# Redesigning a helical minibinder against a zinc-ribbon domain protein

Target, a zinc-ribbon domain protein: MFCFKCGAQLPDESMFCPKCGTKVQGDPVPASQTYTLTLDRASQVYVANPPIKVVIDGSIRLSVDNGKTEQVELAPGSHKIELAASFRSAKVDVDLQRDTLIRIGFSRLTGKLTTEVV

Starting binder, 93 residues: QNLYYYLDAFIELQYAGDKEIDLEKFKDIPEAQELAQSMYDLRDEYNEKAAEIKAAGGEDAEEELAKLRDEFGEKADEFAEKFIEIVKKYLAQ

Folding the sequences together gives this model.
Amino acid sequence: MFCFKCGAQLPDESMFCPKCGTKVQGDPVPASQTYTLTLDRASQVYVANPPIKVVIDGSIRLSVDNGKTEQVELAPGSHKIELAASFRSAKVDVDLQRDTLIRIGFSRLTGKLTTEVV
Amino acid sequence: QNLYYYLDAFIELQYAGDKEIDLEKFKDIPEAQELAQSMYDLRDEYNEKAAEIKAAGGEDAEEELAKLRDEFGEKADEFAEKFIEIVKKYLAQ
Repeated sequence: MFCFKCGAQLPDESMFCPKCGTKVQGDPVPASQTYTLTLDRASQVYVANPPIKVVIDGSIRLSVDNGKTEQVELAPGSHKIELAASFRSAKVDVDLQRDTLIRIGFSRLTGKLTTEVV
Repeated sequence: QNLYYYLDAFIELQYAGDKEIDLEKFKDIPEAQELAQSMYDLRDEYNEKAAEIKAAGGEDAEEELAKLRDEFGEKADEFAEKFIEIVKKYLAQ
């Protein structure tokens, strides 16, 4: 038999792939497990409310408009989240072990990009 | 008029893109208007430098932009601290 995840050839009685550790027999495990990361941007009263540009793990790119919520499905574990608007930026490292919400916005005192993992 | 009347307008200067914004809200607080002009000029300088980095398209463009944001964010924080103190003093009169 072959591992459906990494393609390694296995003994037909194998429960787990010795190369990648995937369970290959027994009750099916979902082909991929993801959690939902929610980026929640509360409405702020500024006239110039630019999109907050987000890059996750250097590759996933999205924007969050004022008063909007964006969602992305990510694998479990560590993710690096970079946010930017104009000359403001923030970095958040999250260990994604469940559906997670991050509140984002701008400080009403300084204009810094703010993040709060809920 | 409270602190946030002035402060919201001042913070907005950081995010206006290339939009032209008058500074008339600050005319009665000269030191605040100077800081608002400095923040407005900071935005313009950032936009120009960021456009140059993006146009050059080098392998390090994202790292260069991140360093630029850090530098300009620090300057903006200094302006904001001074701005808050100036406006608080004015409003306490």

The site comprised target strand residues, including R88, S89 and K112, and loops bearing Y46–P50, S86–F87 and R108–T110. Binder helix 1 lay across these loops, while helices 2 and 3 flanked target F87. All structures and binding effects here were computed, and would need confirming by experiment.

Each round changed the baseline, meaning the best binder so far.

## Helix 3 and the helix 1 face

Round 1 tried F72N, replacing a ring that rested on target F87. Once it was introduced, the binder was predicted to be neither tighter nor weaker. N72 still touched F87, suggesting that an aromatic ring was dispensable here.

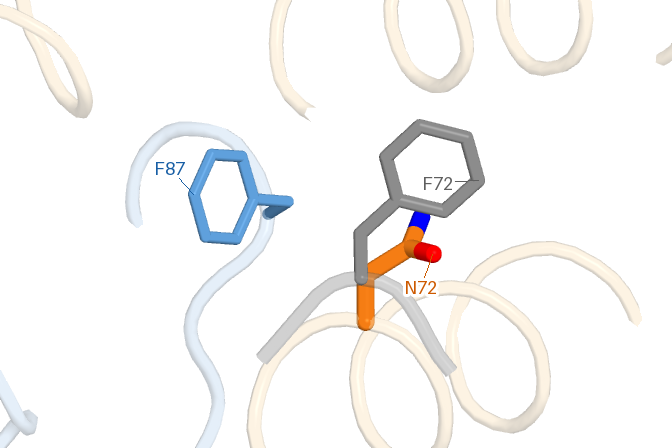
F72N beside target F87, with the old side chain gray, the new one orange and target residues blue. Here and below, any dashes link polar atoms that lie close in one sampled model; the text counts only contacts that most of the models share.

Round 2 combined Y4W and A76T. Y4 had lain against target R108 and L109, and A76 against F87. Predicted engagement of the target waned. W4 kept the same partners and T76 added target R88, but binder I11 lost target L109. Either larger side chain may have disturbed the fit.

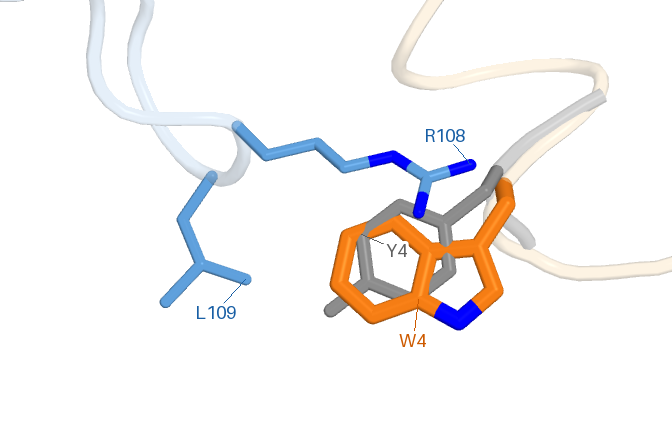
Y4W with target R108 and L109.

Round 3 tested E12Q. The glutamate had touched target Y46, V47 and A48, hydrogen-bonding to the backbone of the latter pair. In summary, the change was predicted to be neutral. Q12 only touched A48, so those hydrogen bonds probably contributed little.

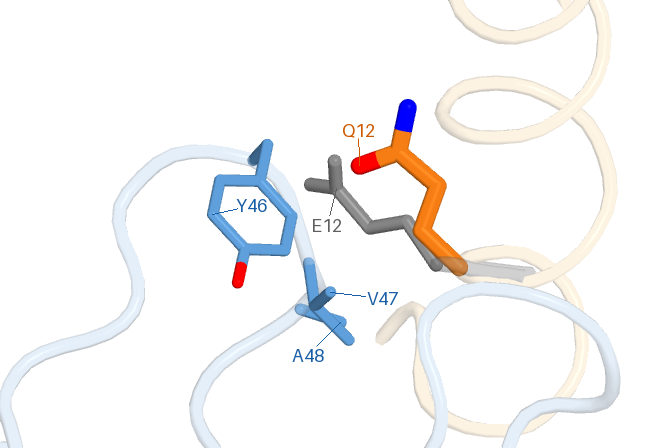
E12Q with target Y46, V47 and A48.

Round 4 paired Y4Q with G73N. Y4 had contacted target R108 and L109, while G73 offered only a backbone hydrogen bond to R88. The pair appeared beneficial to predicted binding and became the baseline. Q4 hydrogen-bonded to the backbone of target R108. N73 kept the glycine's bond and added others to target R88 and the S89 backbone. Amides suit exposed backbone because they both donate and accept hydrogen bonds, though neither change was tested alone.

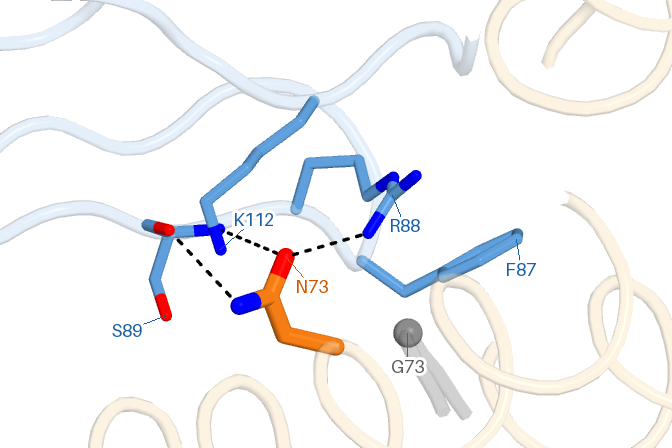
G73N with target F87, R88, S89 and K112.

Round 5 made L7A, trimming a leucine that met target L109. With it, the binder was predicted to become tighter, and the change was carried forward. A7 still reached L109, now joined by binder L3 and I11, although binder D8 lost target Y46. The small methyl group probably let helix 1 settle around the protruding leucine.

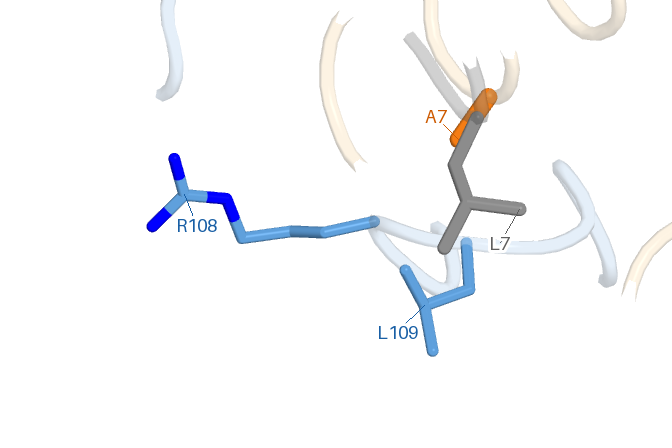
L7A with target R108 and L109.

Round 6 applied Q4Y and N73G, removing the amides bonded to target R108, R88 and S89. Modelled engagement weakened. Y4 again lay against target R108 and L109, and G73 retained only its backbone bond to R88. This supported the value of the amide pair without separating their contributions.

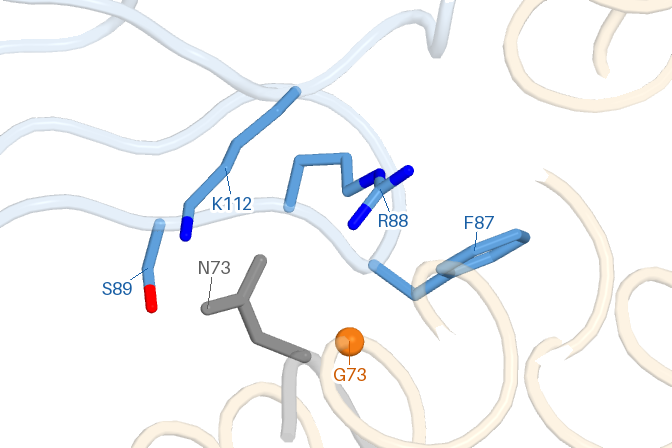
N73G with target F87, R88, S89 and K112.

## The L109 and F87 surroundings

Round 7 combined A7F, at the contact with target L109, and Y46G, at a binder tyrosine that covered target S86 and F87. The computed result was a setback. F7 touched L109, but binder L3 and I11 no longer did, and G46 had no stable partner. Crowding at position 7, lost packing at position 46, or both could have been responsible.

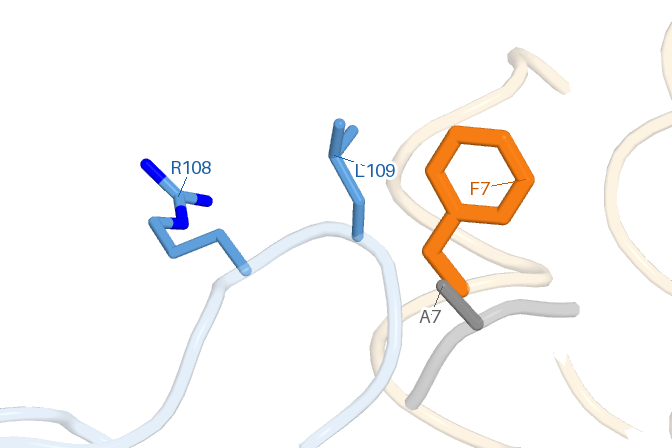
A7F with target R108 and L109.

Round 8 tested R69Q and D70R. R69 had rested on target A84 and F87, while D70 hydrogen-bonded to S89 and formed a salt bridge with K91. The pair appeared inconsequential for predicted binding and was not kept. Q69 bonded to the backbone of target S86, and R70 paired with target E82. New polar contacts perhaps offset the lost ones, since this surface offered charges of both signs.

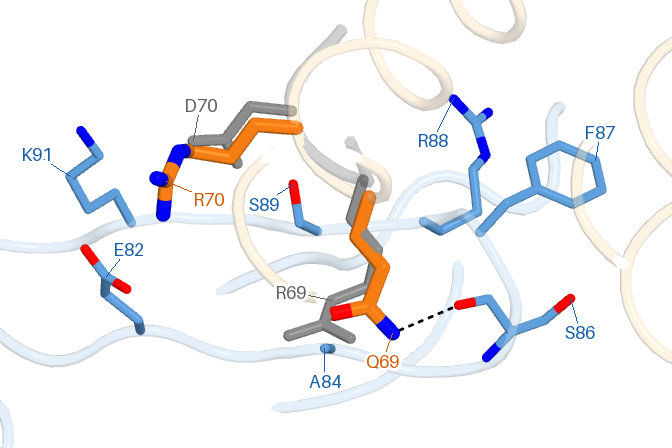
R69Q and D70R with target E82, A84, S86, F87, S89 and K91.

Round 9 introduced R69L and A80P, where the old residues touched target A84 and F87, and T110, respectively. With both in place, the binder was predicted to be far weaker. No reliable bound arrangement emerged, so contacts could not explain the result. Proline lacks the backbone NH that a helix needs and may have distorted helix 3, though L69 could also have contributed.

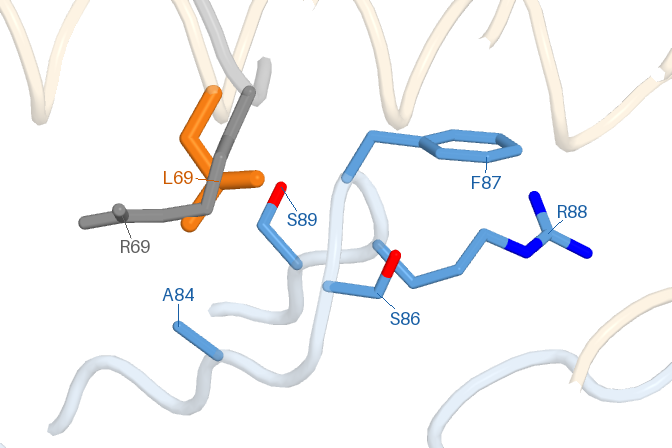
R69L, laid onto the baseline pose, with target A84, S86, F87, R88 and S89.

Round 10 paired R43K with A76G. R43 had leaned on target F87, and A76 on F87 and R88. Predicted engagement fell sharply. The binder shifted, leaving K43 grazing target S86 and G76 only faintly touching its former partners. Binder Q14 also lost its backbone bond to S86. Both changes shrank side chains around F87, and glycine may additionally have loosened the helix.

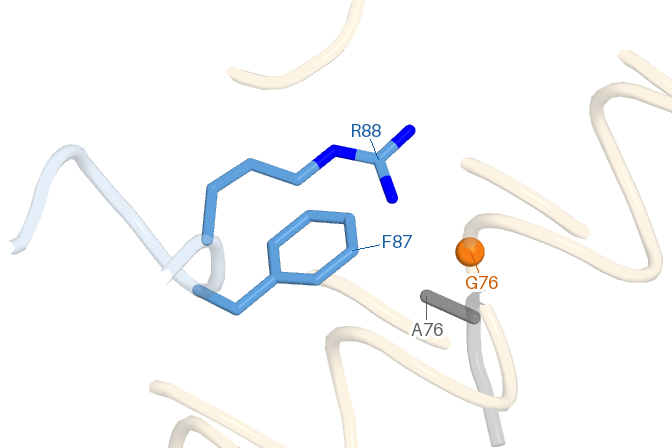
A76G with target F87 and R88.

## Around target R88 and neighbouring loops

Round 11 tried E12G and N73R. E12 had touched target V47, and N73 had hydrogen-bonded to R88 and S89. The prediction amounted to a major setback. G12 made no lasting contact, R73 merely brushed target F87 through A90, and binder D70 lost its bond to S89. A long, positive side chain seemed a poor substitute for a short amide beside R88, although the glycine may have shared the blame.

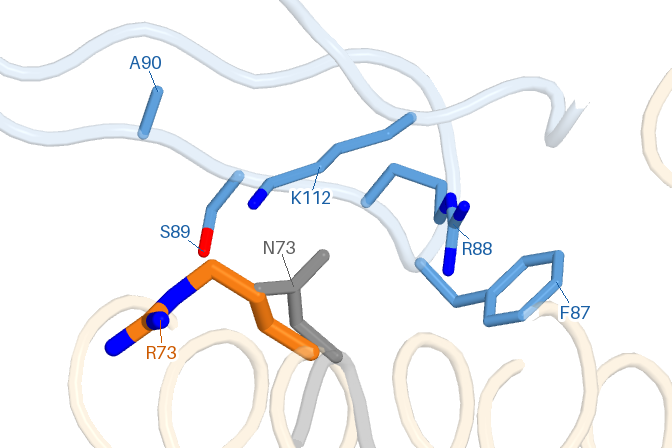
N73R with target F87, R88, S89, A90 and K112.

Round 12 combined Q14S and R69Y. Q14 had touched target F87 and hydrogen-bonded to S86, R88 and T110, while R69 lay on A84 and F87. The pair appeared highly detrimental to predicted binding. Y69 kept the arginine's partners, but S14 lost the bonds to R88 and T110, and binder N73 lost its backbone bond to R88. Serine was probably too short to bridge the site, though its effect was not isolated.

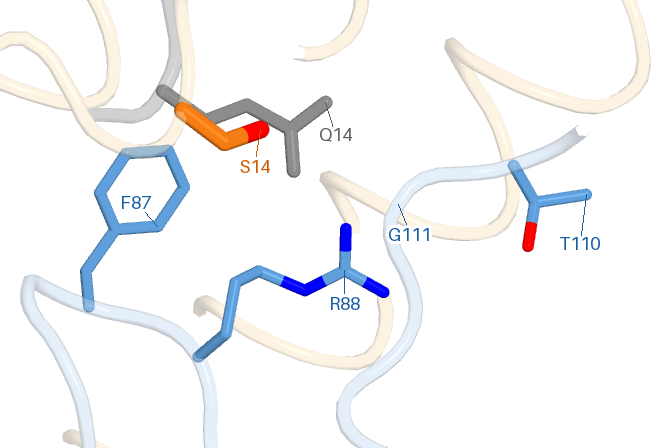
Q14S with target F87, R88, T110 and G111.

Round 13 revisited the ring beside target F87 with F72M. Once methionine was introduced, predicted binding was about the same. M72 kept the contact, while binder R69 gained a bond to the target S86 backbone but approached the like-charged K53. As with asparagine, the position seemed tolerant.

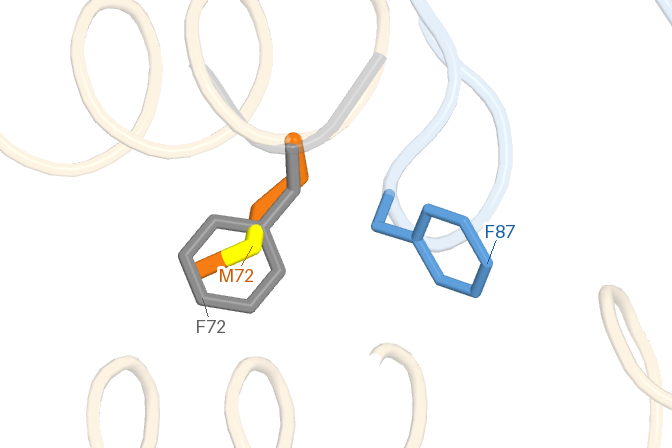
F72M with target F87.

Round 14 tested E12K and A76P, at residues touching target V47, and F87 and R88, respectively. Modelled engagement dropped steeply. K12 only skimmed target A48. P76 kept the alanine's partners, but binder N73 lost a hydrogen bond to R88. Proline may have bent helix 3, and the charge reversal may also have been costly near a largely positive site.

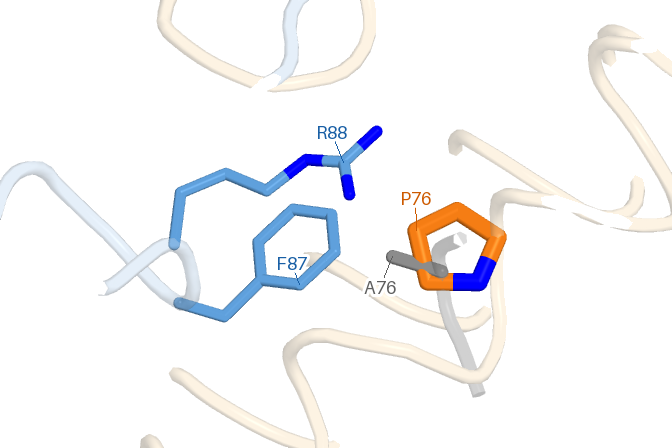
A76P with target F87 and R88.

Round 15 made R69K alone, at the contact with target A84 and F87. The predicted outcome was a setback. K69 reached only A84, and binder Y46 lost target S86. Positive charge apparently did not suffice. Lysine may have lacked both arginine's packing on F87 and the compensating polar contacts seen with R69Q and D70R.

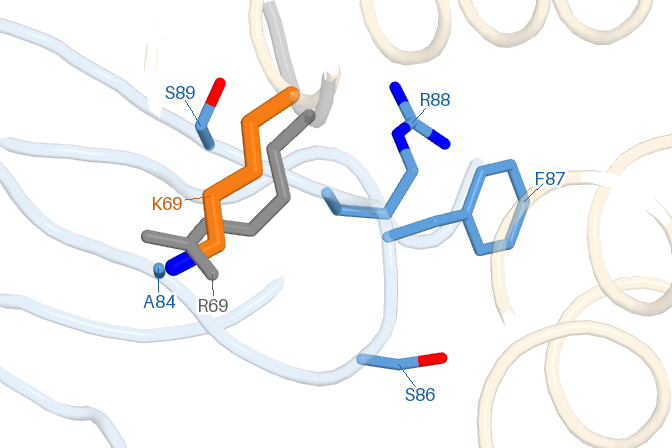
R69K with target A84, S86, F87, R88 and S89.

Round 16 paired E12D with D77L. E12 had touched target V47, and D77 had formed salt bridges with R88 and K112. The pair appeared severely detrimental to predicted binding, and no dependable pose was found. Leucine could not balance those positive charges, a plausible cause, though one that could not be separated from shortening E12.

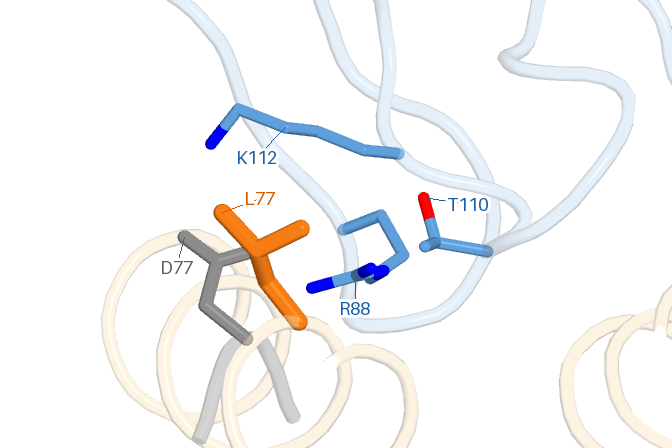
D77L, laid onto the baseline pose, with target R88, T110 and K112.

## The tyrosines of helices 1 and 2

Round 17 combined A7Y and Y15M. A7 had touched target L109. Y15 had nestled among target P50, A85, S86, R88, F106 and G111, hydrogen-bonding to the G111 backbone. With these changes, the binder was predicted to become weaker. M15 contacted target Y46, N49, P50 and F106 but lacked the hydroxyl for that bond. Y7 touched L109, while binder L3 and I11 lost it, as they had with F7. Either change could have hurt.

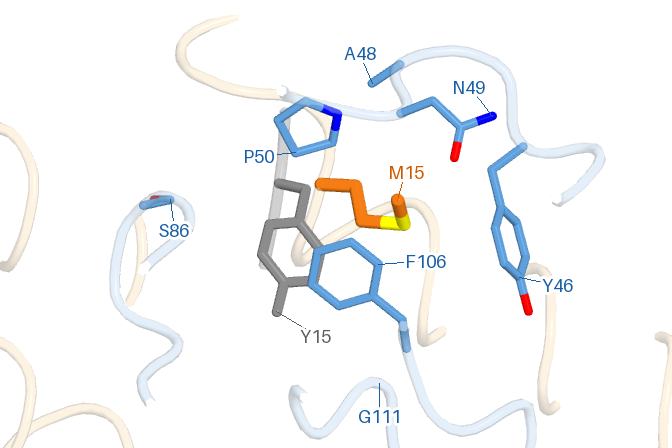
Y15M with target Y46, A48, N49, P50, S86, F106 and G111.

Round 18 tested Y46I, replacing the binder ring over target S86 and F87. Predicted engagement waned. I46 reached only F87, and new contacts from binder R69 to target S86, R88 and S89 did not compensate. Consistent with the glycine variant, this position seemed to need a side chain broad enough to cover the turn.

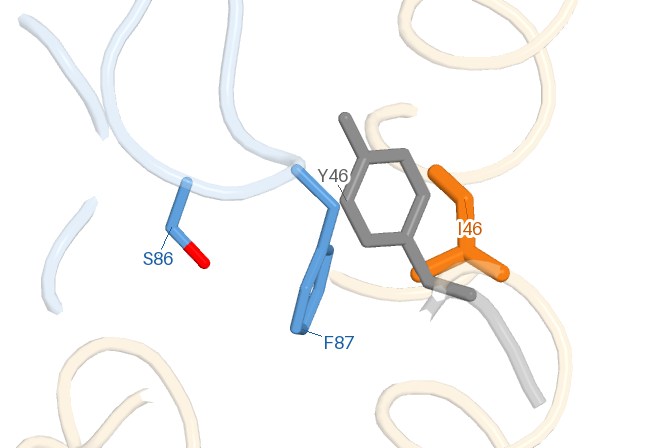
Y46I with target S86 and F87.

## What the target wants from a binder

The best design came from round 5 and carried Y4Q, L7A and G73N. It was predicted to bind better than the start, with a confidently modelled interface.

Final sequence: QNLQYYADAFIELQYAGDKEIDLEKFKDIPEAQELAQSMYDLRDEYNEKAAEIKAAGGEDAEEELAKLRDEFNEKADEFAEKFIEIVKKYLAQ

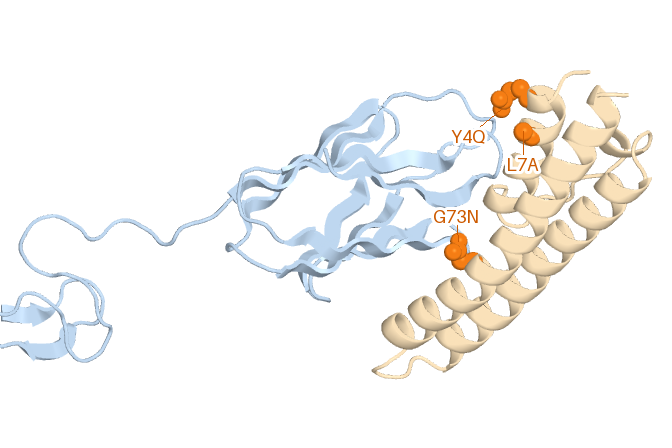
The final complex, with the target pale blue, the binder pale orange and side chains that differ from the start as orange spheres.

The predictions favored a small side chain at binder position 7, allowing L3 and I11 to share target L109. Around target F87, they favored the binder's Y46 ring and R69 over lysine, while position 72 accepted asparagine or methionine.

They also favored amides at binder positions 4 and 73, as a pair, for hydrogen bonding to target R108, R88 and S89. Evidence from paired changes supported keeping binder Q14 to bridge target R88 and T110, Y15 to fill its pocket, A76 for close packing, and an acid at position 77 facing target R88 and K112.

The predictions argued against aromatic bulk at binder position 7, arginine at 73, glycine at 76 and proline within helix 3, although each was seen only alongside another change. Binder position 12 tolerated glutamine, but its glycine, lysine and aspartate variants appeared only in pairs predicted to bind far more weakly.